# Tuning a helical minibinder against a topoisomerase C-terminal repeat protein

A loop threonine, offering both its hydroxyl and its backbone for hydrogen bonding, marked the binding site on this target, a topoisomerase C-terminal repeat-containing protein from Bacilli. The site also took in lysine-rich loops and a patch of phenylalanines. All structures and binding outcomes described here came from computation, not from measurement.

Target sequence: MGSCPLCGQAVVDRKKFYGCQGYQTGCKFTLPKTLLGKKLSSAVVKKLLSGKESGLLKGFVSKKGKRFDARLRLENGSIAFTFPEGAAKREKT

Starting binder, 75 residues: PSLEEAFEREYRELKRRIREIARERRGRRERLRRIIAEIFRFLHRFLHDASDERADKFLRMVEELLAMVMDIYLD

Predicted structure:
């Protein structure tokens, strides 16, 4: 899938998640295959692992059924959302 | 002290910490980023040691938590 953003070792398909091969030597990086109702395509995963932001992904769903769109990136091994201007910037106050 | 028992205990503590972060006097984006980072830190601690069945359970519980968090920040 790509290089681990935490240690640089290979990130592999562990069936239920993507994980760093370095887990046996202390790297704990994991990445879920599905996020908020959306399956993350291999293309998106590869882009995230390369340190790039994804394209705009549409149709994420909250618990109450609210839909939203966002780009994804990784920060210190964690998913971070970037919301399109206007849709996610509802109120500054 | 099974893996599942430790996971469930720390999951409850994580939910408590998320509520604390949500009440901080910071911008909504910064609070969201910190909450998601805590969730992933928690997931990273347990997922590698889980069987396939436990990994499914852990991932579903994390998904549920993320979905609830987004309700807070989309509302």
């Amino acid at each position: 899938m790509g290089s681990c953003p935490l240690c640089g070792q290979a990130v592999v398909d562990r069936k239920k998640f993507y994980g760093c091969q370095g887990y046996q030597t202390g790297c704990k990086f994991t990445l879920p295959k599905t996020l908020l109702g959306k399956k993350l395509s291999s293309a998106v995963v590869k882009k995230l692992l390369s340190g790039k932001e994804s394209g705009l992904l549409k149709g994420f769903v909250s618990k109450k059924g609210k839909r939203f769109d966002a780009r994804l990136r990784l920060e210190n091994g964690s998913i971070a959302f970037t919301f399109p201007e206007g849709a996610a910037k509802r109120e500054k106050t | 002290p099974s893996l599942e028992e430790a996971f469930e205990r720390e999951y409850r503590e994580l939910k408590r910490r998320i509520r604390e972060i949500a009440r901080e006097r910071r911008g909504r984006r910064e609070r969201l980023r910190r909450i998601i980072a805590e969730i992933f830190r928690f997931l990273h601690r347990f997922l590698h040691d889980a069987s396939d069945e436990r990994a499914d359970k852990f991932l579903r519980m994390v998904e549920e938590l993320l979905a609830m968090v987004m309700d807070i920040y989309l509302d």

The binder met the target with its second and third helices. On helix 2, His44 and His48 lay against that threonine, target Thr30, while Phe40 rested on target Pro32, Ser78 and Ile79. Helix 3 presented acidic side chains to the target's lysines and ended beside its Phe68 and Phe83. Each step applied several swaps to the incumbent, the best binder up to that point.

## 1. R29Y+F40Y+L74F

R29Y+F40Y+L74F versus the starting design: about equivalent in predicted binding. Binder Tyr40 kept the old ring's contacts with target Pro32, Ser78 and Ile79, suggesting room for a hydroxyl. Binder position 29 traded target Phe83 for Arg90, while the larger Phe74 reached beyond target Phe68 to Phe83, Ala87 and Ala88. The added contact brought no net benefit, and the starting design remained the incumbent.

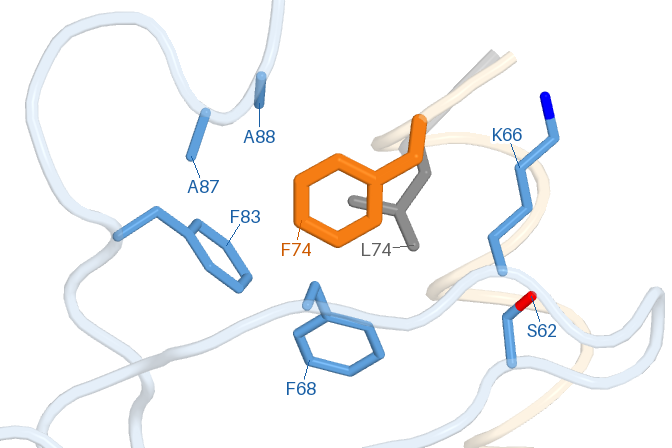
L74F, with the old side chain in gray, the new one in orange and target residues, including Phe68, Phe83, Ala87 and Ala88, in blue. Dashes in these pictures mark polar contacts in a single prediction; only those that persist from model to model count as bonds in the text.

## 2. H44Y+H48T+L74D

Grafting H44Y+H48T+L74D onto the incumbent greatly loosened its predicted grip. Binder His48 had hydrogen-bonded to target Arg14 and the Phe29 backbone; the shorter threonine lost those bonds and touched only Tyr23 and Lys28. Binder Tyr44 kept its backbone bonds but lost the one to the target's Thr30 hydroxyl, and binder Asp74 exchanged target Phe68 for a salt bridge to Lys66. Any of these losses could have contributed, and the swaps were dropped.

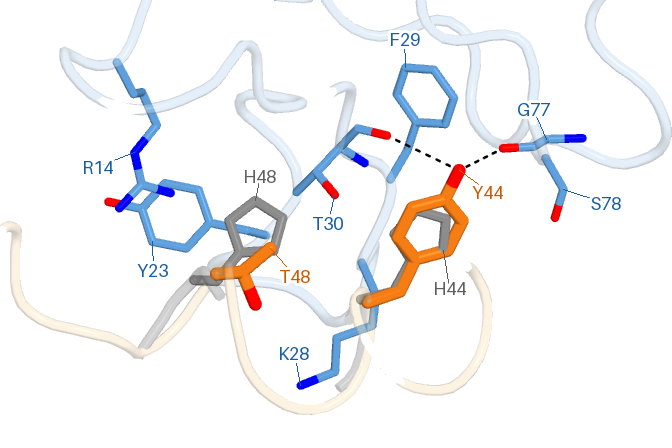
H48T and H44Y beside target Arg14, Tyr23, Lys28, Phe29 and Thr30.

## 3. R34E+H44N+E63N+A67G

Within the binder, R34E+H44N+E63N+A67G increased predicted affinity. Binder Asn44 preserved histidine's hydrogen bonds to the backbone and hydroxyl of target Thr30. On helix 3, Asn63 bonded to the backbone of target Thr34 and Leu36, where glutamate had used Leu36 and Gly37. Binder Gly67 shed alanine's side-chain contacts but kept the backbone bond to target Lys63, and binder position 34 had no lasting contact before or after. Compact residues may have fitted these loops better, though no swap was isolated. All four were carried forward.

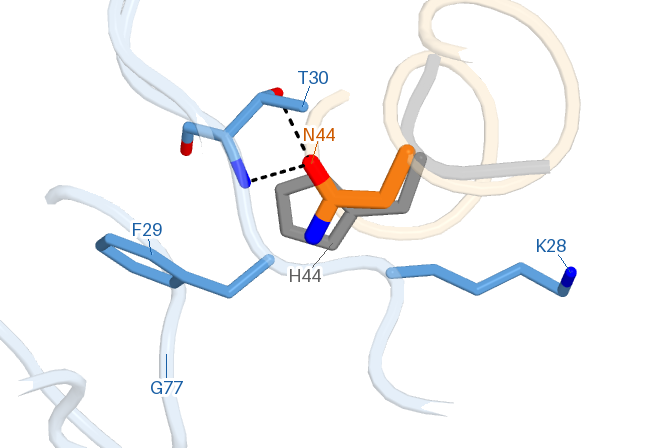
H44N beside target Lys28, Phe29, Thr30 and Gly77.

## 4. E30R+E53R+R54L

Under E30R+E53R+R54L, modelled binding was better. Neither position 30 on helix 2 nor positions 53 and 54 on helix 3 held a stable contact with the target, before or after, so the contacts did not explain the gain. An indirect effect on the helical bundle was possible. All three swaps joined the incumbent.

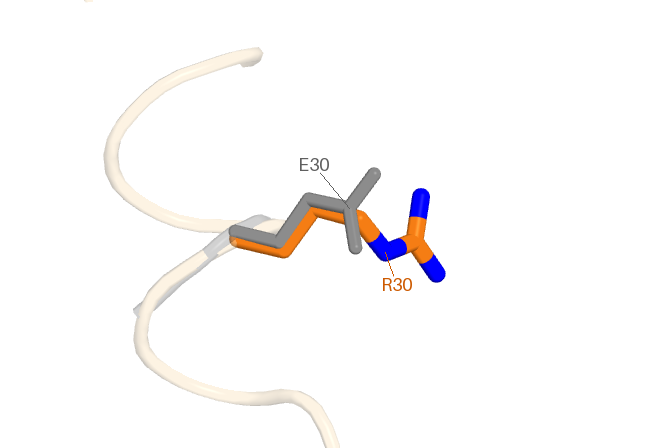
E30R, with no target residue near enough to be drawn.

## 5. R33N+D56Q+M70N+Y73L

R33N+D56Q+M70N+Y73L versus the incumbent: weaker predicted binding. The neutral amides removed salt bridges from binder Arg33 to target Glu75 and from binder Asp56 to target Lys16. Binder Met70 had spanned target Phe68, Phe81 and Phe83, whereas the short, polar asparagine reached only Phe68. Binder Leu73 stayed on target Phe83. Lost charge pairing and lost hydrophobic cover were both plausible causes, and the set was discarded.

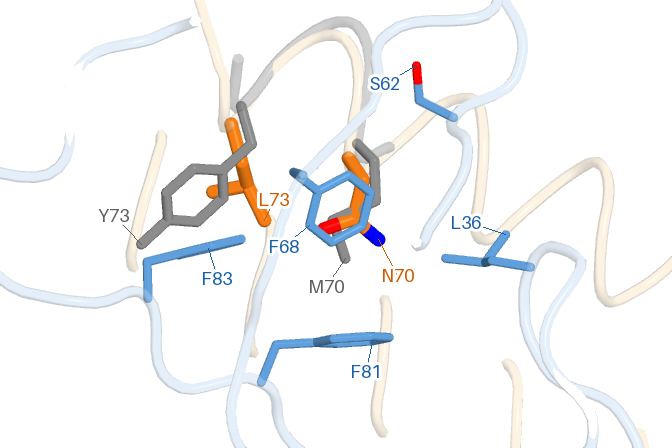
M70N and Y73L near target Phe68, Phe81 and Phe83.

## 6. A6R+A37P+Y73M

Adding A6R+A37P+Y73M to the incumbent left its computed grip essentially unchanged. Proline, which has no backbone amide hydrogen, removed the hydrogen bond from binder position 37 to target Ser78. Binder Met73 took over tyrosine's contact with target Phe83, and position 6 on helix 1 stayed out of the interface. The swaps may have been neutral or may have offset one another. The incumbent stood.

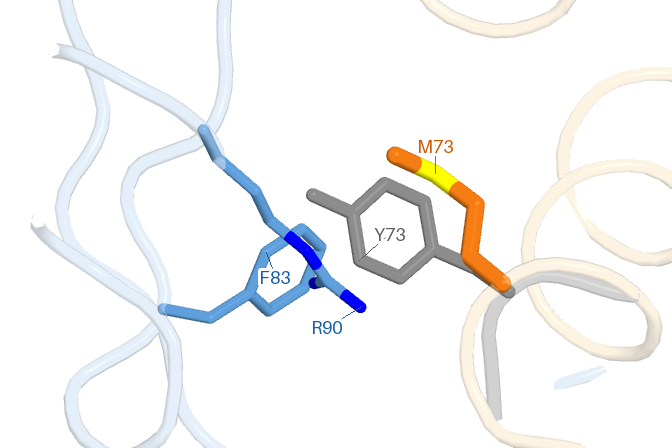
Y73M beside target Phe83 and Arg90.

## 7. I36M+R41N+L47G+L74V

The I36M+R41N+L47G+L74V change sharply decreased the binder's predicted affinity. Binder Leu47 had nestled against target Phe17 and Thr30, but glycine only grazed Phe17. Binder Met36, Asn41 and Val74 kept their predecessors' partners, while Ala37 lost its bond to target Ser78. L47G was the likeliest cause, since glycine both removes hydrophobic surface and destabilizes helices, but it was not tested alone. Nothing was kept.

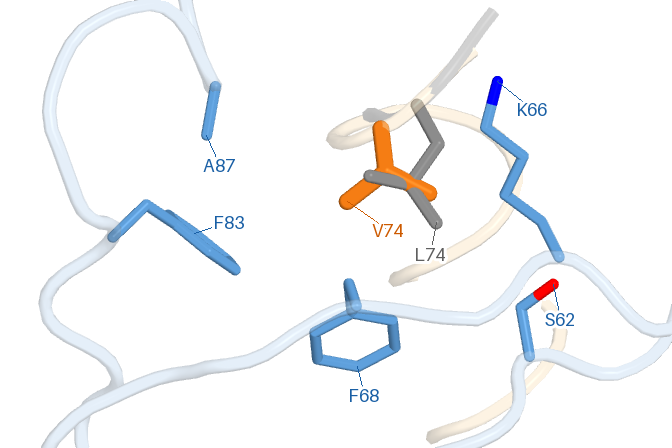
L74V near target Lys66, Phe68 and Phe83.

## 8. N44Q+D52P+L59R+Y73F

With N44Q+D52P+L59R+Y73F, binding was predicted to be far worse. Binder Gln44, a methylene longer than asparagine, bonded to target backbone but missed the Thr30 hydroxyl and left Lys28 and Phe29. On helix 3, Pro52 gave up the salt bridge to target Lys15, Arg59 lost leucine's seat on target Lys16 and Pro32, and Phe73 came away from target Phe83. Losses this widespread could not be pinned on one swap, and all were dropped.

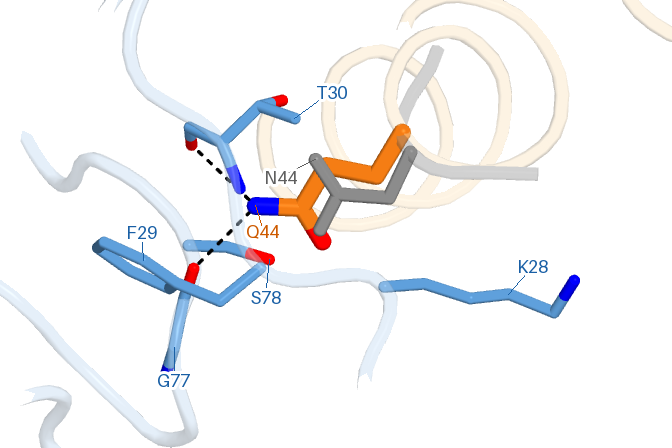
N44Q beside target Lys28, Phe29, Thr30 and Gly77.

## 9. D49E+L66T+M68S+D75V

D49E+L66T+M68S+D75V, set against the incumbent, gave weaker modelled binding. Binder Glu49 gained a hydrogen bond to target Tyr23. However, binder Ser68 scarcely reached target Lys63, against which methionine had lain, and binder Val75 could not pair with target Lys66. Binder Thr66 still met target Leu36, with a more polar surface. The helix 3 and tail changes probably outweighed the new bond, so the incumbent remained.

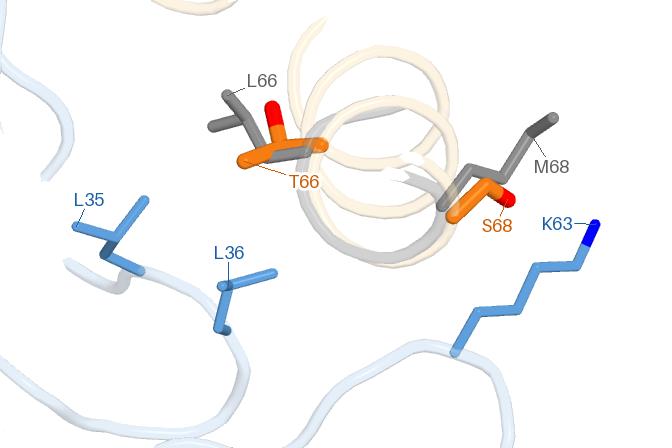
L66T and M68S near target Leu35, Leu36 and Lys63.

## 10. A55D+L66A+L74M

Grafting A55D+L66A+L74M onto the incumbent loosened its expected grip considerably. Binder Ala55 had sat snugly against target Lys16; aspartate only brushed it and formed no salt bridge despite the opposite charge. Binder Asp52 also lost contact with that lysine. Binder Ala66 and Met74 retained their target partners, though alanine presumably covered less of Leu36. The contacts only partly explained so large a drop, and the swaps were rejected.

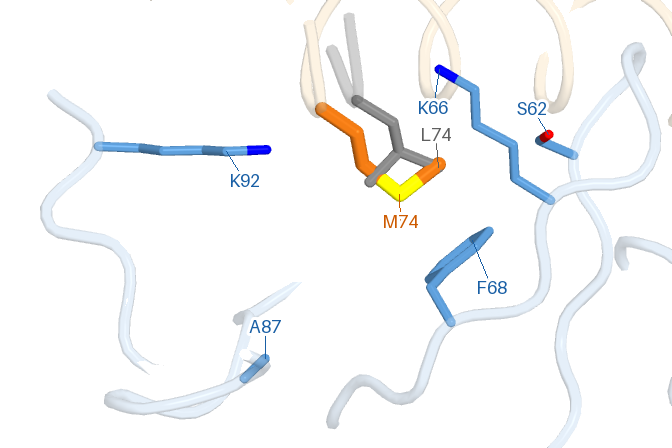
L74M near target Ser62, Lys66 and Phe68.

## 11. R41I+E64W+D71E

Within the binder, R41I+E64W+D71E decreased computed affinity. Binder Trp64 still lay against target Lys63 but could not replace glutamate's salt bridge. Binder Glu71 kept the hydrogen bonds to target Ser62 and the Lys64 backbone, yet slipped off Lys63. Binder position 41 remained marginal to the interface. A poorer hold on the Lys63 loop was the likely explanation, and the incumbent stayed.

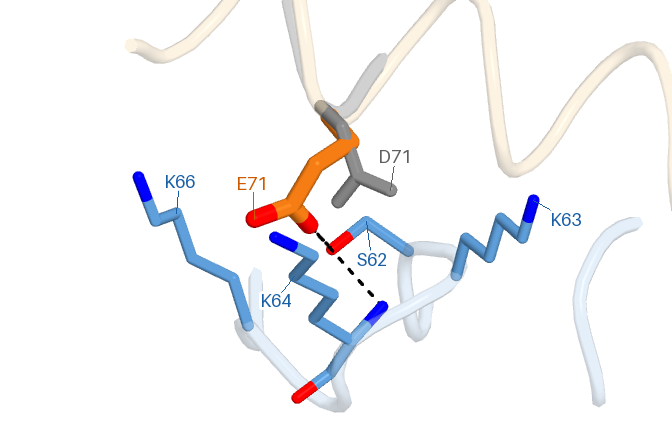
D71E beside target Ser62, Lys63, Lys64 and Lys66.

## 12. F40W+N63D+Y73R

Under F40W+N63D+Y73R, predicted binding was worse. Binder Trp40 kept phenylalanine's contacts and added a hydrogen bond to the target's Thr30 backbone. Binder Asp63, lacking asparagine's side-chain donor, lost the backbone bond to target Thr34 and bonded to Leu36 and Gly37. Binder Arg73 left target Phe83. The new indole bond apparently did not make up for the other changes, and none was retained.

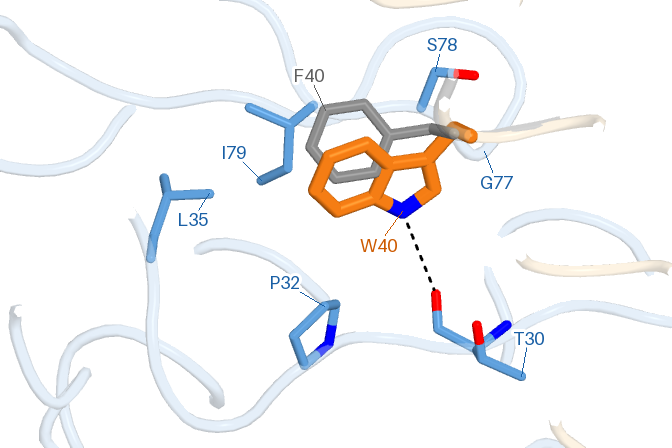
F40W among target Thr30, Pro32, Ser78 and Ile79.

## 13. I36L+L43I+H48S+E64F

I36L+L43I+H48S+E64F versus the incumbent: much weaker predicted binding. Binder His48 had filled a niche lined by target Phe17, Gly19, Tyr23, Lys28 and Thr30, bonding to the Lys28 and Phe29 backbone. Serine managed only contact with target Tyr23 and a backbone bond to Arg14. Binder Phe64 forfeited the salt bridge to target Lys63, while the contacts of binder positions 36 and 43 changed little. As in step 2, emptying the histidine's niche was a likely contributor. The set was dropped.

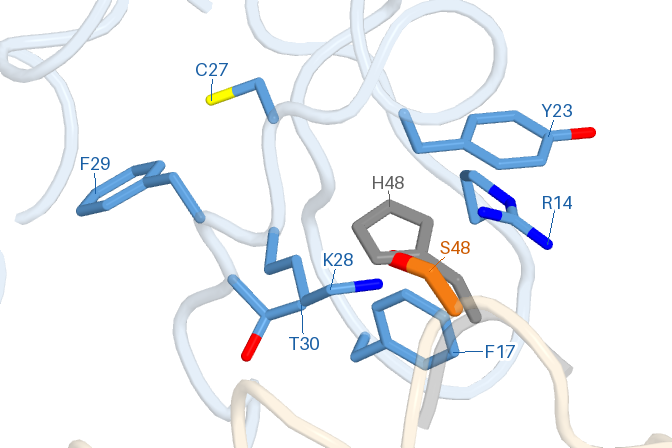
H48S among target Arg14, Phe17, Tyr23, Lys28, Phe29 and Thr30.

## 14. E64F+G67L+D71Q

Placing E64F+G67L+D71Q on the incumbent loosened its modelled grip. Binder Leu67 touched target Leu36 but lost glycine's backbone bond to Lys63. That lysine also lost its salt bridge from binder position 64 and its contacts with binder positions 68 and 71, although Gln71 preserved aspartate's hydrogen bonds. Added bulk and lost negative charge may together have parted helix 3 from the loop. The incumbent was unchanged.

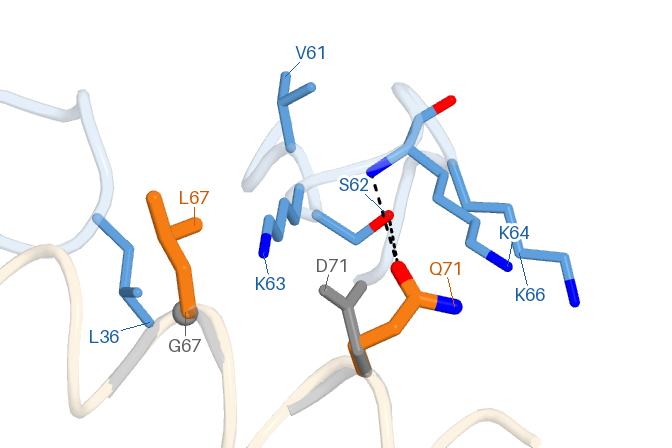
D71Q and G67L near target Leu36, Ser62, Lys63 and Lys64.

## 15. A37I+F40M+N44Q

The A37I+F40M+N44Q change lowered the binder's expected affinity. Binder Ile37 picked up target Glu75 and Ala80, but binder Met40 lost Ser78 while holding Pro32 and Ile79. Binder Gln44 again missed the target's Thr30 hydroxyl, Lys28 and Phe29. This repeat of step 8 suggested that amide length mattered at position 44, although the missing ring at 40 could also have counted. The swaps were discarded.

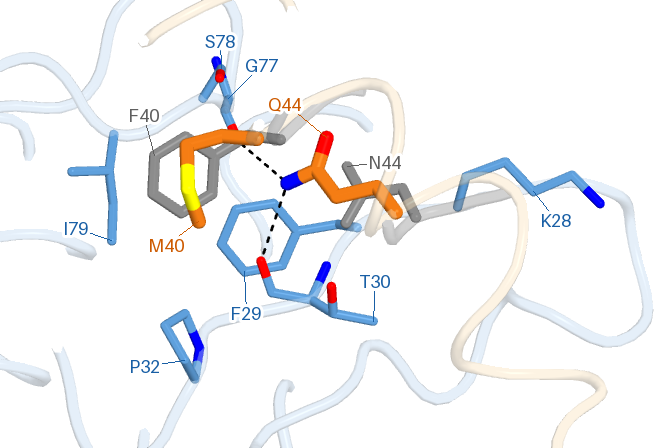
N44Q and F40M near target Lys28, Thr30, Pro32, Ser78 and Ile79.

## 16. F40A+R41K+G67L

Under F40A+R41K+G67L, computed binding was far worse. Binder Ala40 reached only target Ser78, abandoning Pro32 and Ile79, and binder Leu59 came off Pro32 too. Binder Leu67 again traded the backbone bond to target Lys63 for contact with Leu36, while binder Lys41 lost just a glancing touch. Uncovering the hydrophobic surface beneath the ring probably compounded the loss at position 67. None of the swaps was kept.

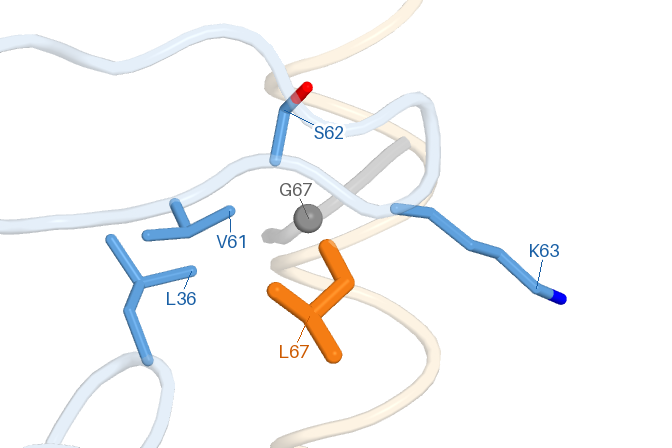
G67L beside target Leu36, Val61, Ser62 and Lys63.

## 17. D49E+Y73M+D75Q

D49E+Y73M+D75Q versus the incumbent: stronger predicted binding. Binder Met73 held target Phe83, and neighbouring Leu74 moved from target Lys66 to Phe83 while keeping Phe68. Binder Gln75 gave up the salt bridge to target Lys66, and binder Glu49 made no persistent contact. Better cover of the phenylalanine patch may have helped. Yet Y73M had appeared in a tie and D49E in a loss, so the credit belonged to the combination, which became the incumbent.

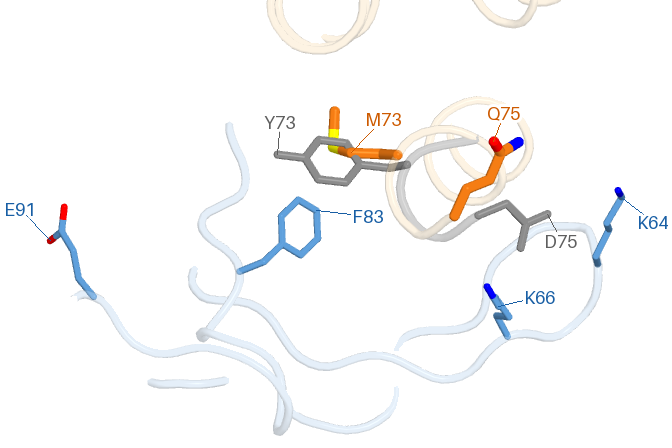
Y73M and D75Q near target Lys64, Lys66, Phe83 and Glu91.

## 18. A37P+F40W+N44D

Grafting A37P+F40W+N44D onto the incumbent loosened its predicted grip. Binder Trp40 added contact with target Leu31 and Leu35 and bonds to the Thr30 and Gly77 backbone, and binder Asp44 kept asparagine's partners. Binder Pro37 again lost the bond to target Ser78, and binder Ile36 moved from target Phe81 to Ile79. The contacts gave no clear explanation; a proline within the helix or a partly buried charge at 44 may have been costly. The incumbent stood.

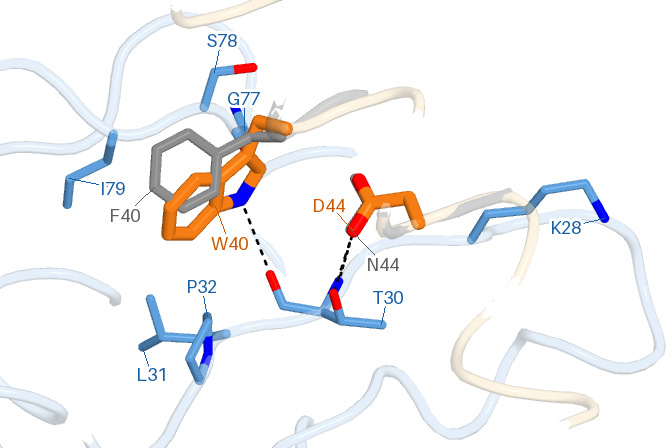
F40W and N44D among target Lys28, Thr30, Leu31, Pro32, Gly77 and Ile79.

## 19. F40P+A55K+N63G+G67K

Within the binder, F40P+A55K+N63G+G67K greatly decreased predicted affinity, and the binder settled differently on the target. Binder Pro40 lost target Pro32 and Ser78, meeting Ile79 and Ala80, while binder Lys55 moved from target Lys16 to Phe17. On helix 3, Gly63 and Lys67 lost the hydrogen bonds to the target's backbone. Removing several anchors at once probably caused the shift, and the swaps were dropped.

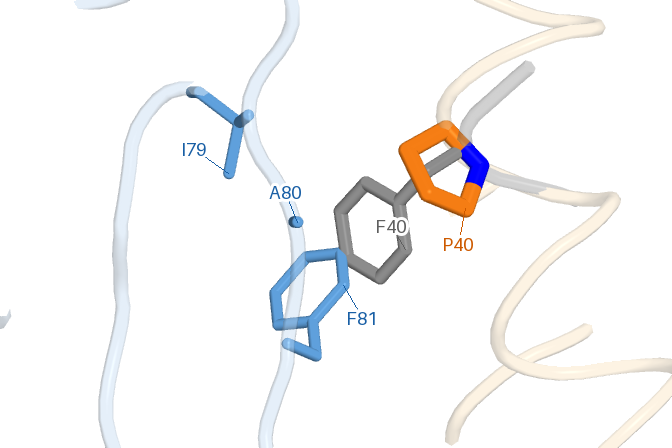
F40P near target Ile79, Ala80 and Phe81, with the old binder overlaid on the new pose.

## The resulting design

The best design was the incumbent from step 17, which combined R34E+H44N+E63N+A67G, E30R+E53R+R54L and D49E+Y73M+D75Q. Its predicted binding was far better than that of the starting design.

Final binder: PSLEEAFEREYRELKRRIREIARERRGRRRRLREIIAEIFRFLNRFLHEASDRLADKFLRMVNELLGMVMDIMLQ

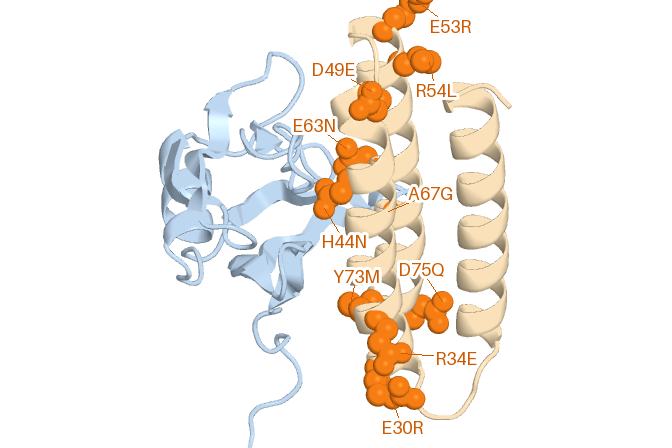
The final complex, with the target in pale blue, the binder in pale orange and side chains that differ from the start as orange spheres.

## What the target wanted

Because swaps always came in groups, these preferences were inferred. On binder helix 2, the predictions favored an aromatic ring at 40 over target Pro32 and Ile79: phenylalanine served and tyrosine seemed tolerated, while tryptophan appeared only in losing sets despite its extra contacts. They also favored the short, neutral Asn44 at target Thr30, the hydrophobic Leu47 on target Phe17, and His48 in the niche beside target Tyr23 and Lys28.

On helix 3, the predictions favored acidic residues at 52, 56 and 64, paired with target Lys15, Lys16 and Lys63. Binder Asn63, Gly67 and Asp71 supplied hydrogen bonds to the target's backbone. Nonpolar side chains completed the interface, with binder Ala55 and Leu59 on target Lys16, binder Leu66 on target Leu36, and binder Met70, Met73 and Leu74 across the phenylalanine patch. The tail's salt bridge proved dispensable in the model, and positions outside the interface were worth varying.

The predictions went against sets that shrank binder positions 40, 47 or 48, put glutamine at 44, added bulk at 67, removed the acids facing target Lys15, Lys16 or Lys63, or turned polar side chains toward the target's phenylalanines.